# Tracing substitutions in an antibody Fv against a BON domain

A leucine near the N terminus of the target, a BON domain protein from Gemmataceae, lay where the heavy and light chains of an antibody Fv met. Each variant below altered that Fv and was compared with the running best. All structures and outcomes came from prediction, and no binding was measured.

Target: MSLPELVTQRVADRTSRRVQNLEVEIATGGDRVVLRGRASSYHVKQLAQQGAREALPHARLENAIVVE

Starting Fv: VH: EVQLVESGPALVKPTQTLTLTCSFSGFSLSTGKAIVSWIRQPPGKALEWLALILIFDGRDYITYSSSLKTRLTISKDTSKSQVVLTMTNMDPVDTATYYCARGQFPPGGVNIIIALWGRGTLVTVSS VL: QPVLTQPPSASGTPGQRVTISCSGSSSNIEKFGISWYQQVPGTAPKLLIYGNNKRPSGVPDRFSGSKSATSASLAISGLQSEDEADYYCAANVDVNHLIYVFGGGTKLTVL

Residues are numbered sequentially along each chain. The prefixes H: and L: mark the antibody's heavy and light chains, and unprefixed residues belong to the target.

In the starting model, H:Phe105 and H:Val110 rested against that leucine, Leu3, while L:Asn96 hydrogen-bonded to its backbone. CDR-H2 lay along the first helix, forming salt bridges to Arg10 and Asp13. CDR-H3 reached the loops around Gly30 and His58.

## L:L98R

The L:L98R variant ranked lower than the start. This CDR-L3 leucine had only grazed Leu3. Arginine hydrogen-bonded to the Met1 backbone instead, but L:Val95 lost contact with Ile26 and H:Asp57 sat near the like-charged Asp13. The new bond apparently did not repay those shifts.

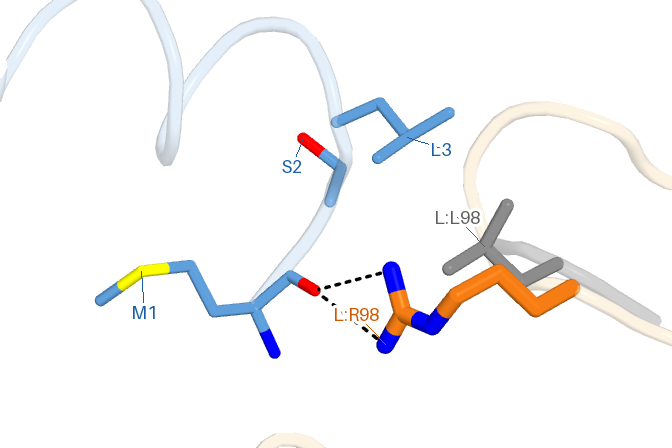
L:L98R beside Met1, Ser2 and Leu3, with the old side chain gray, the new one orange and target residues blue. Dashes in these pictures mark polar contacts in a single prediction; only those that persist from model to model count as bonds in the text.

## H:R59K, H:Y61R, H:F105A and H:G109S

Together, H:R59K, H:Y61R, H:F105A and H:G109S were computed to be strongly unfavorable, and the Fv could not be placed reliably. H:Arg59 had engaged Gln9 and Asp13, H:Tyr61 had covered Met1 and Ser2, and H:Phe105 had lain against Leu3 and Leu56. H:Gly109 had made only glancing contact. Losing aromatic surface may have mattered, but no single substitution could be blamed.

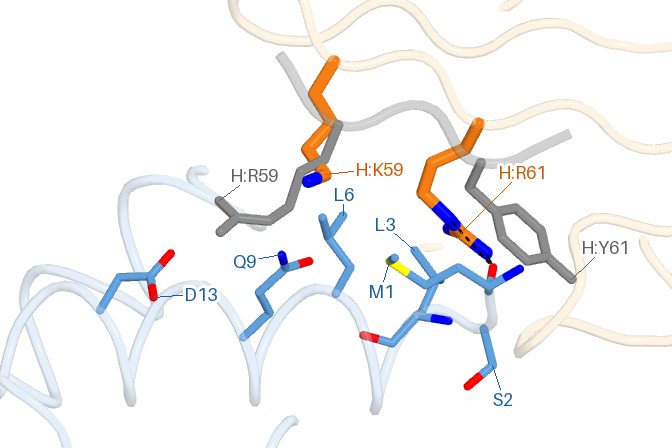
H:Y61R and H:R59K with Met1, Ser2, Leu3, Leu6, Gln9 and Asp13.

## L:N96G

L:N96G ranked far lower. Glycine kept the backbone hydrogen bond to Leu3 but gave up the packing against Pro4, and L:Lys31 left Thr28. A side chain here probably both covered the proline and restrained CDR-L3.

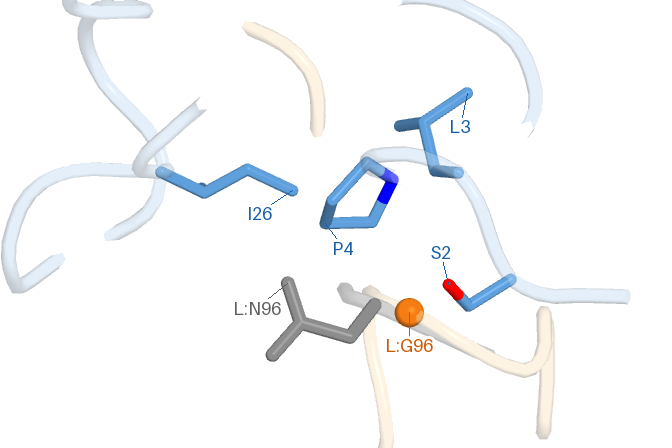
L:N96G near Ser2, Leu3, Pro4 and Ile26.

## H:P106H, H:G109F, L:V95L and L:N96M

The combination of H:P106H, H:G109F, L:V95L and L:N96M was far inferior by the score and gave no trustworthy complex. The heavy-chain positions had skirted His58, while the light-chain pair had touched Ile26, Gly30, Leu3 and Pro4. Every replacement was larger, so crowding of both CDR3 loops was a plausible cause.

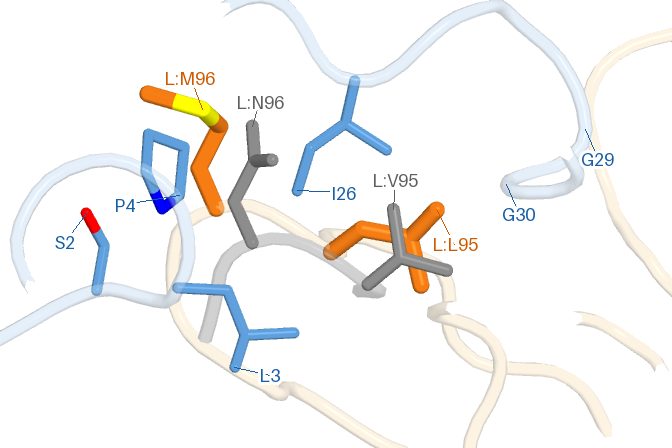
L:N96M and L:V95L with Ser2, Leu3, Pro4, Ile26, Gly29 and Gly30.

## H:N111T

With H:N111T, the design ranked lower. The CDR-H3 asparagine had hydrogen-bonded to the Gly29 backbone, whereas threonine merely brushed Gly29 and Gly30. L:Val95 also lost Ile26. The shorter side chain seemed unable to reach the target's main chain.

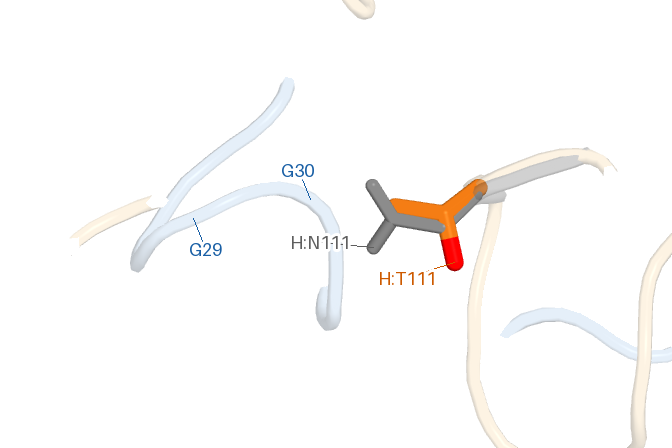
H:N111T next to Gly29 and Gly30.

## H:P106V

H:P106V was computed to be favorable and became the running best. Proline had lightly touched His58, and valine made no consistent contact, so the effect was probably indirect, through a resettling of CDR-H3.

H:Gly108 gained a backbone hydrogen bond to Arg60, H:Tyr61 reached Leu3, and L:Val95 reached Thr28. In exchange, the salt bridge from H:Asp57 to Arg10 disappeared, as did the packing of H:Phe56 on Glu54 and of H:Tyr61 on Met1.

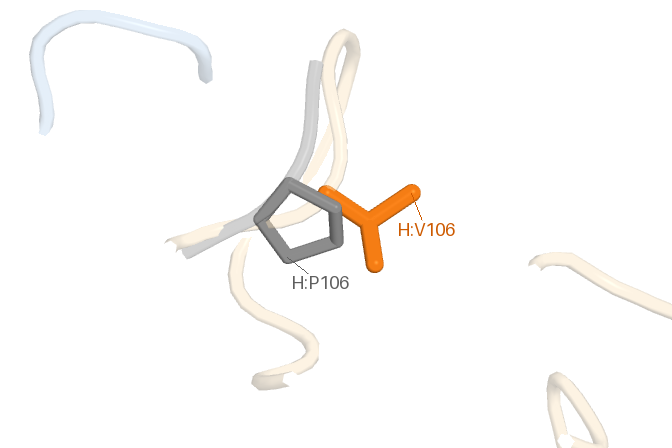
H:P106V, with no target residue close enough to be drawn.

## H:Y61E

The H:Y61E substitution was inferior by the score. This CDR-H2 tyrosine had hydrogen-bonded to the Met1 backbone and covered Ser2, Leu3 and Leu6. Glutamate touched only Met1, and although the Arg10 salt bridge returned, CDR-L3 lost packing on Thr28 and Leu3. A carboxylate was likely a poor cover for this largely nonpolar patch.

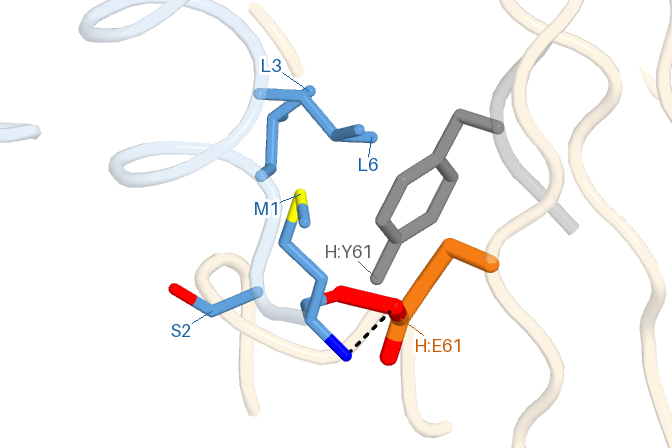
H:Y61E with Met1, Ser2, Leu3 and Leu6.

## L:L98Y

L:L98Y ranked far below the running best. Leucine by now rested on Leu3, and tyrosine did too, but H:Arg59 lost its hydrogen bond to Gln9 and L:Val95 left Thr28. As with arginine, a bigger side chain here appeared to disturb contacts elsewhere.

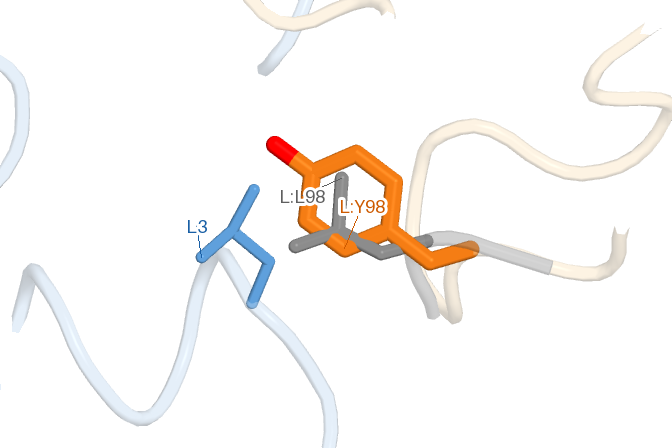
L:L98Y against Leu3.

## L:V95N

L:V95N was computed to be highly unfavorable, leaving the binding mode uncertain. Valine had fitted against Ile26, Thr28 and Gly30. Asparagine is similar in size, but its amide is costly to bury, which suggested that this spot suited a compact nonpolar group.

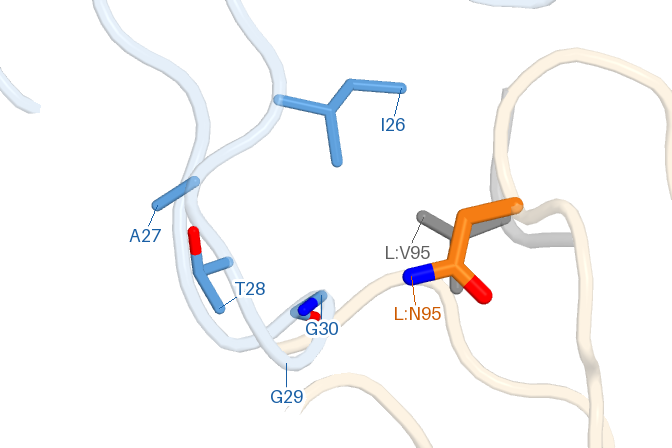
L:V95N beside the target stretch from Ile26 to Gly30.

## H:V106R, H:G109L, L:V95T and L:N96L

A variant carrying H:V106R, H:G109L, L:V95T and L:N96L ranked much lower, with no dependable docking arrangement. It added bulk at the CDR-H3 tip, put a hydroxyl where valine had met Ile26, and made the residue facing Pro4 nonpolar. These effects could not be separated.

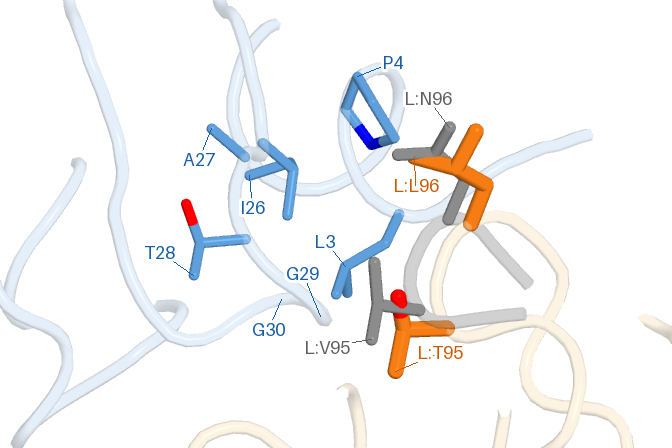
L:N96L and L:V95T with Leu3, Pro4 and Ile26 through Gly30.

## H:G109D

H:G109D left the ranking about the same and was not kept. Glycine had skimmed the loops around Gly30 and His58, and aspartate settled against Gly30 and Asp31. There was evidently room for a small side chain, though an acid next to Asp31 may have offset the added contact.

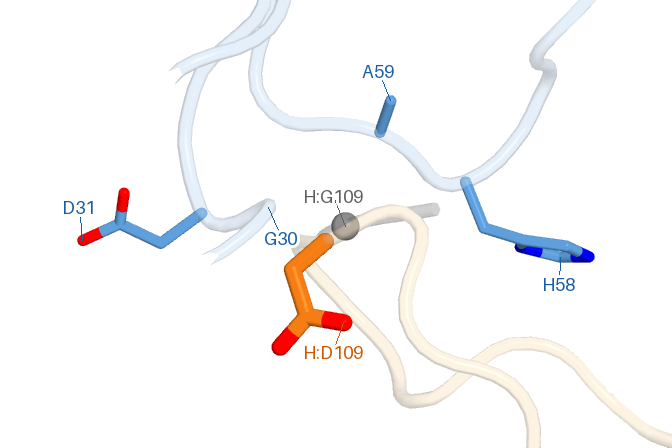
H:G109D with Gly30, Asp31, His58 and Ala59.

## L:G33Y

L:G33Y was superior by the score and was carried forward. The CDR-L1 glycine had made no lasting contact. Tyrosine lay against Gly29 and Asp31 and hydrogen-bonded to Asp31, while H:Asp57 gained a backbone hydrogen bond with Arg10. A glycine-rich loop leaves its main chain exposed, which probably suited a flat ring tipped with a hydroxyl.

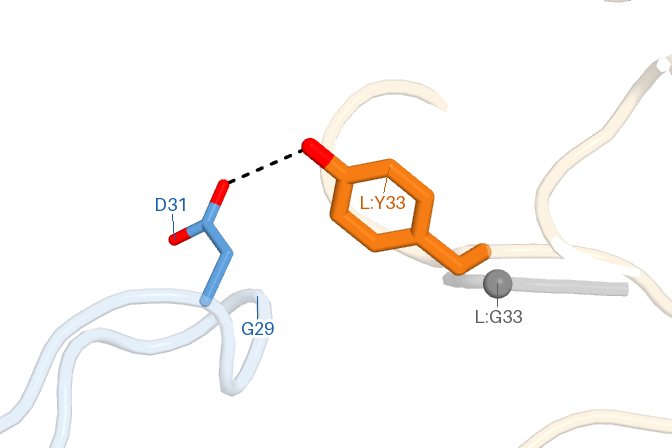
L:G33Y with Gly29 and Asp31.

## H:N111S

H:N111S ranked lower. Like threonine, serine failed to keep the hydrogen bond to Gly29. H:Phe105 regained Leu56, but H:Val110 slipped off Leu3 and L:Tyr33 lost its bond to Asp31. Asparagine's longer reach may have helped align the neighboring contacts.

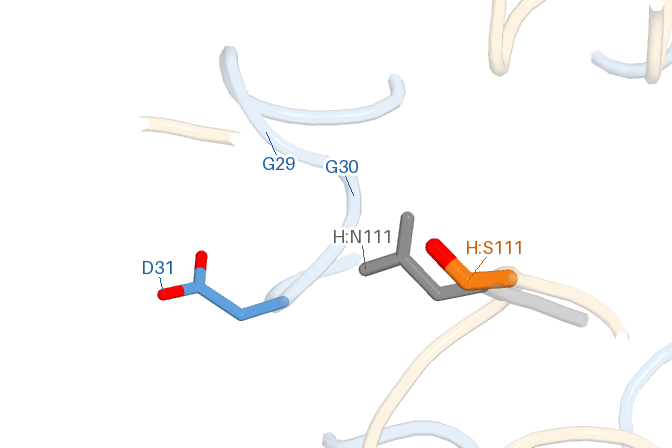
H:N111S near Gly29, Gly30 and Asp31.

## H:Y61I

H:Y61I was roughly level by the score, so tyrosine stayed. Isoleucine gave up the hydrogen bond to Met1 but packed against Met1, Ser2, Leu3 and Leu6. The Arg10 salt bridge replaced a backbone bond, H:Phe56 regained Glu54 and H:Phe105 regained Leu3, while H:Arg59 left Leu6 and L:Val95 left Ile26. Nonpolar coverage thus seemed to matter more here than the hydroxyl.

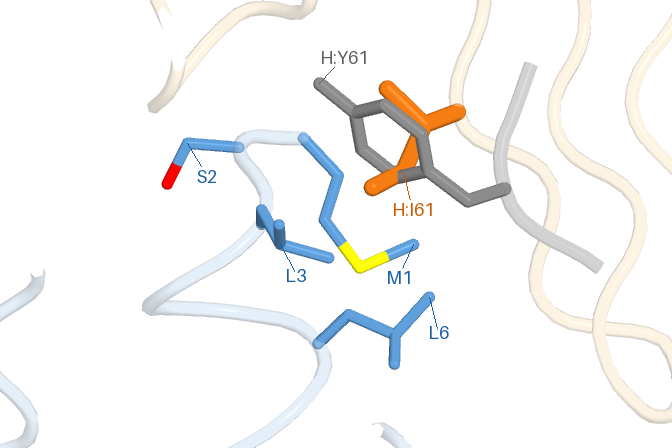
H:Y61I with Met1, Ser2, Leu3 and Leu6.

## H:Y61I, H:V106P, L:K54N and L:N96S

Combined, H:Y61I, H:V106P, L:K54N and L:N96S ranked higher and formed the new running best. H:Ile61 again covered the N-terminal patch, and the restored H:Pro106 grazed His58. L:Ser96 preserved both the Leu3 backbone bond and the Pro4 packing that glycine had lost. The CDR-L2 position made no stable contact as either lysine or asparagine.

The Arg10 salt bridge returned, and H:Gly108 lost its bond to Arg60. Isoleucine alone had been neutral and this proline had earlier been improved upon, so the gain may have depended on context. The contacts did not reveal its source.

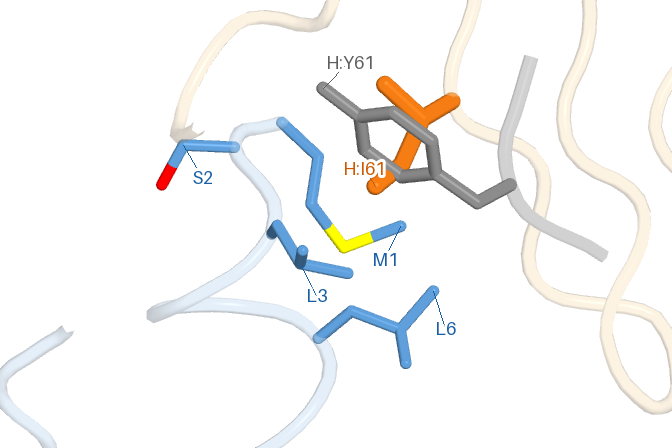
H:Y61I, one of this variant's substitutions, with Met1, Ser2, Leu3 and Leu6.

## H:I61W

H:I61W was computed to be markedly unfavorable. Tryptophan kept Met1 and Leu6 but traded Ser2 and Leu3 for Glu5 and Gln9. H:Asn111 recovered its Gly29 hydrogen bond, absent in the running best. The indole was probably too large for the niche that tyrosine and isoleucine had filled.

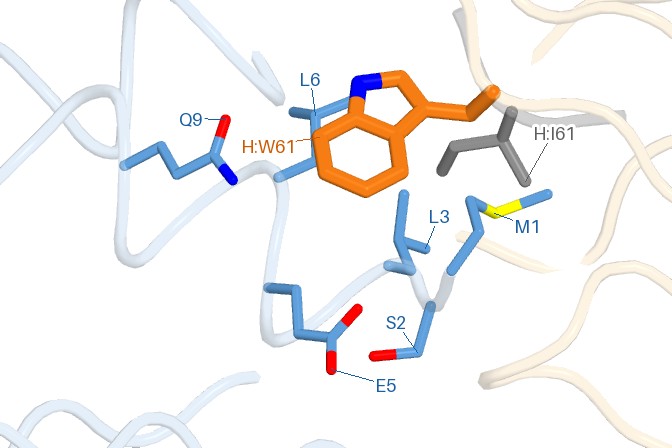
H:I61W with Met1, Ser2, Leu3, Glu5, Leu6 and Gln9.

## H:R59S, H:V110M, L:Y33F and L:S96N

The set of H:R59S, H:V110M, L:Y33F and L:S96N was inferior by the score. H:Ser59 touched Met1 and Leu6 and hydrogen-bonded to Gln9, but the Asp13 salt bridge was gone. H:Met110 kept the Gly30 backbone bond and reached Ile26, Val33 and Ala59 while leaving Leu3. L:Phe33 packed as tyrosine had, without the bond to Asp31, and L:Asn96 matched serine's contacts. Broader packing apparently failed to offset the losses, though none was tested alone.

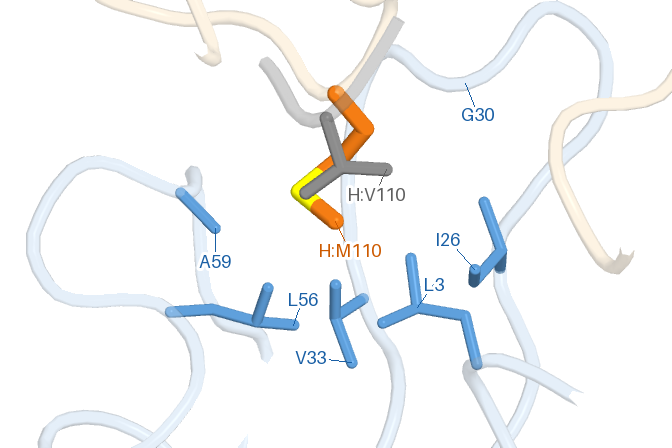
H:V110M among Leu3, Ile26, Gly30, Val33, Leu56 and Ala59.

## H:L54I, H:P106Y, H:V110R and L:Y33K

With H:L54I, H:P106Y, H:V110R and L:Y33K, the Fv ranked far lower and its position on the target was unresolved. H:Leu54 and H:Pro106 had been marginal contacts. H:Val110, however, had sat against Leu3 and Leu56, and L:Tyr33 against the Gly29 loop. Placing charges at those packing positions was a likely but unproven cause.

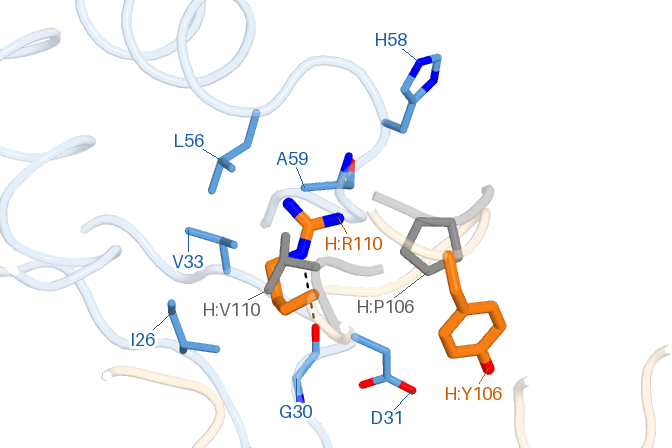
H:V110R and H:P106Y with Ile26, Gly30, Asp31, Val33, Leu56, His58 and Ala59.

## The resulting design

The overall best differed from the start by H:Y61I, L:G33Y, L:K54N and L:N96S, with H:Pro106 changed and then restored. It ranked far higher than the start, and its interface was predicted with confidence.

Final Fv: VH: EVQLVESGPALVKPTQTLTLTCSFSGFSLSTGKAIVSWIRQPPGKALEWLALILIFDGRDIITYSSSLKTRLTISKDTSKSQVVLTMTNMDPVDTATYYCARGQFPPGGVNIIIALWGRGTLVTVSS VL: QPVLTQPPSASGTPGQRVTISCSGSSSNIEKFYISWYQQVPGTAPKLLIYGNNNRPSGVPDRFSGSKSATSASLAISGLQSEDEADYYCAANVDVSHLIYVFGGGTKLTVL

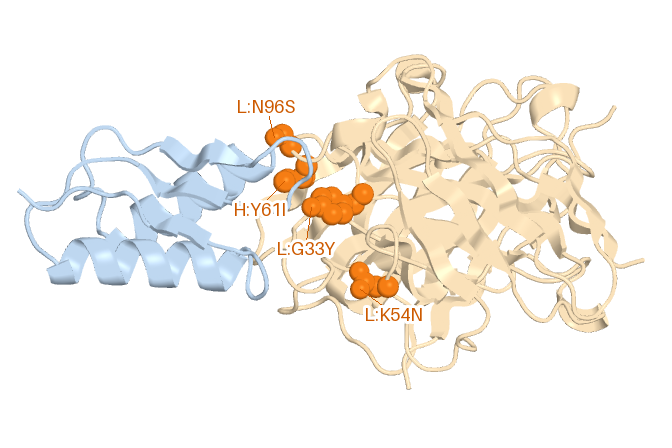
The final complex, with the target pale blue, the binder pale orange and side chains that differ from the start as orange spheres.

## What the target asked of a binder

The predictions favored a close-fitting nonpolar cover for Leu3, supplied by H:Phe105, H:Val110 and either isoleucine or tyrosine at H:61. Along the helix, the best model kept H:Phe56 against Leu6 and Ala55, with H:Asp57 and H:Arg59 opposite the charges of Arg10 and Asp13. Backbone hydrogen bonds tied H:Gly108 to His58, H:Val110 to Gly30 and L:Ser96 to Leu3.

Around the Gly29 loop, the predictions favored tyrosine at L:33, valine at L:95 and asparagine at H:111, although the asparagine's hydrogen bond came and went. A small polar side chain at L:96 served to cover Pro4.

They disfavored glutamate or tryptophan at H:61, glycine at L:96, an amide at L:95, larger residues at L:98 and shorter ones at H:111. Above all, they argued against gaining new contacts at the cost of the fit around Leu3.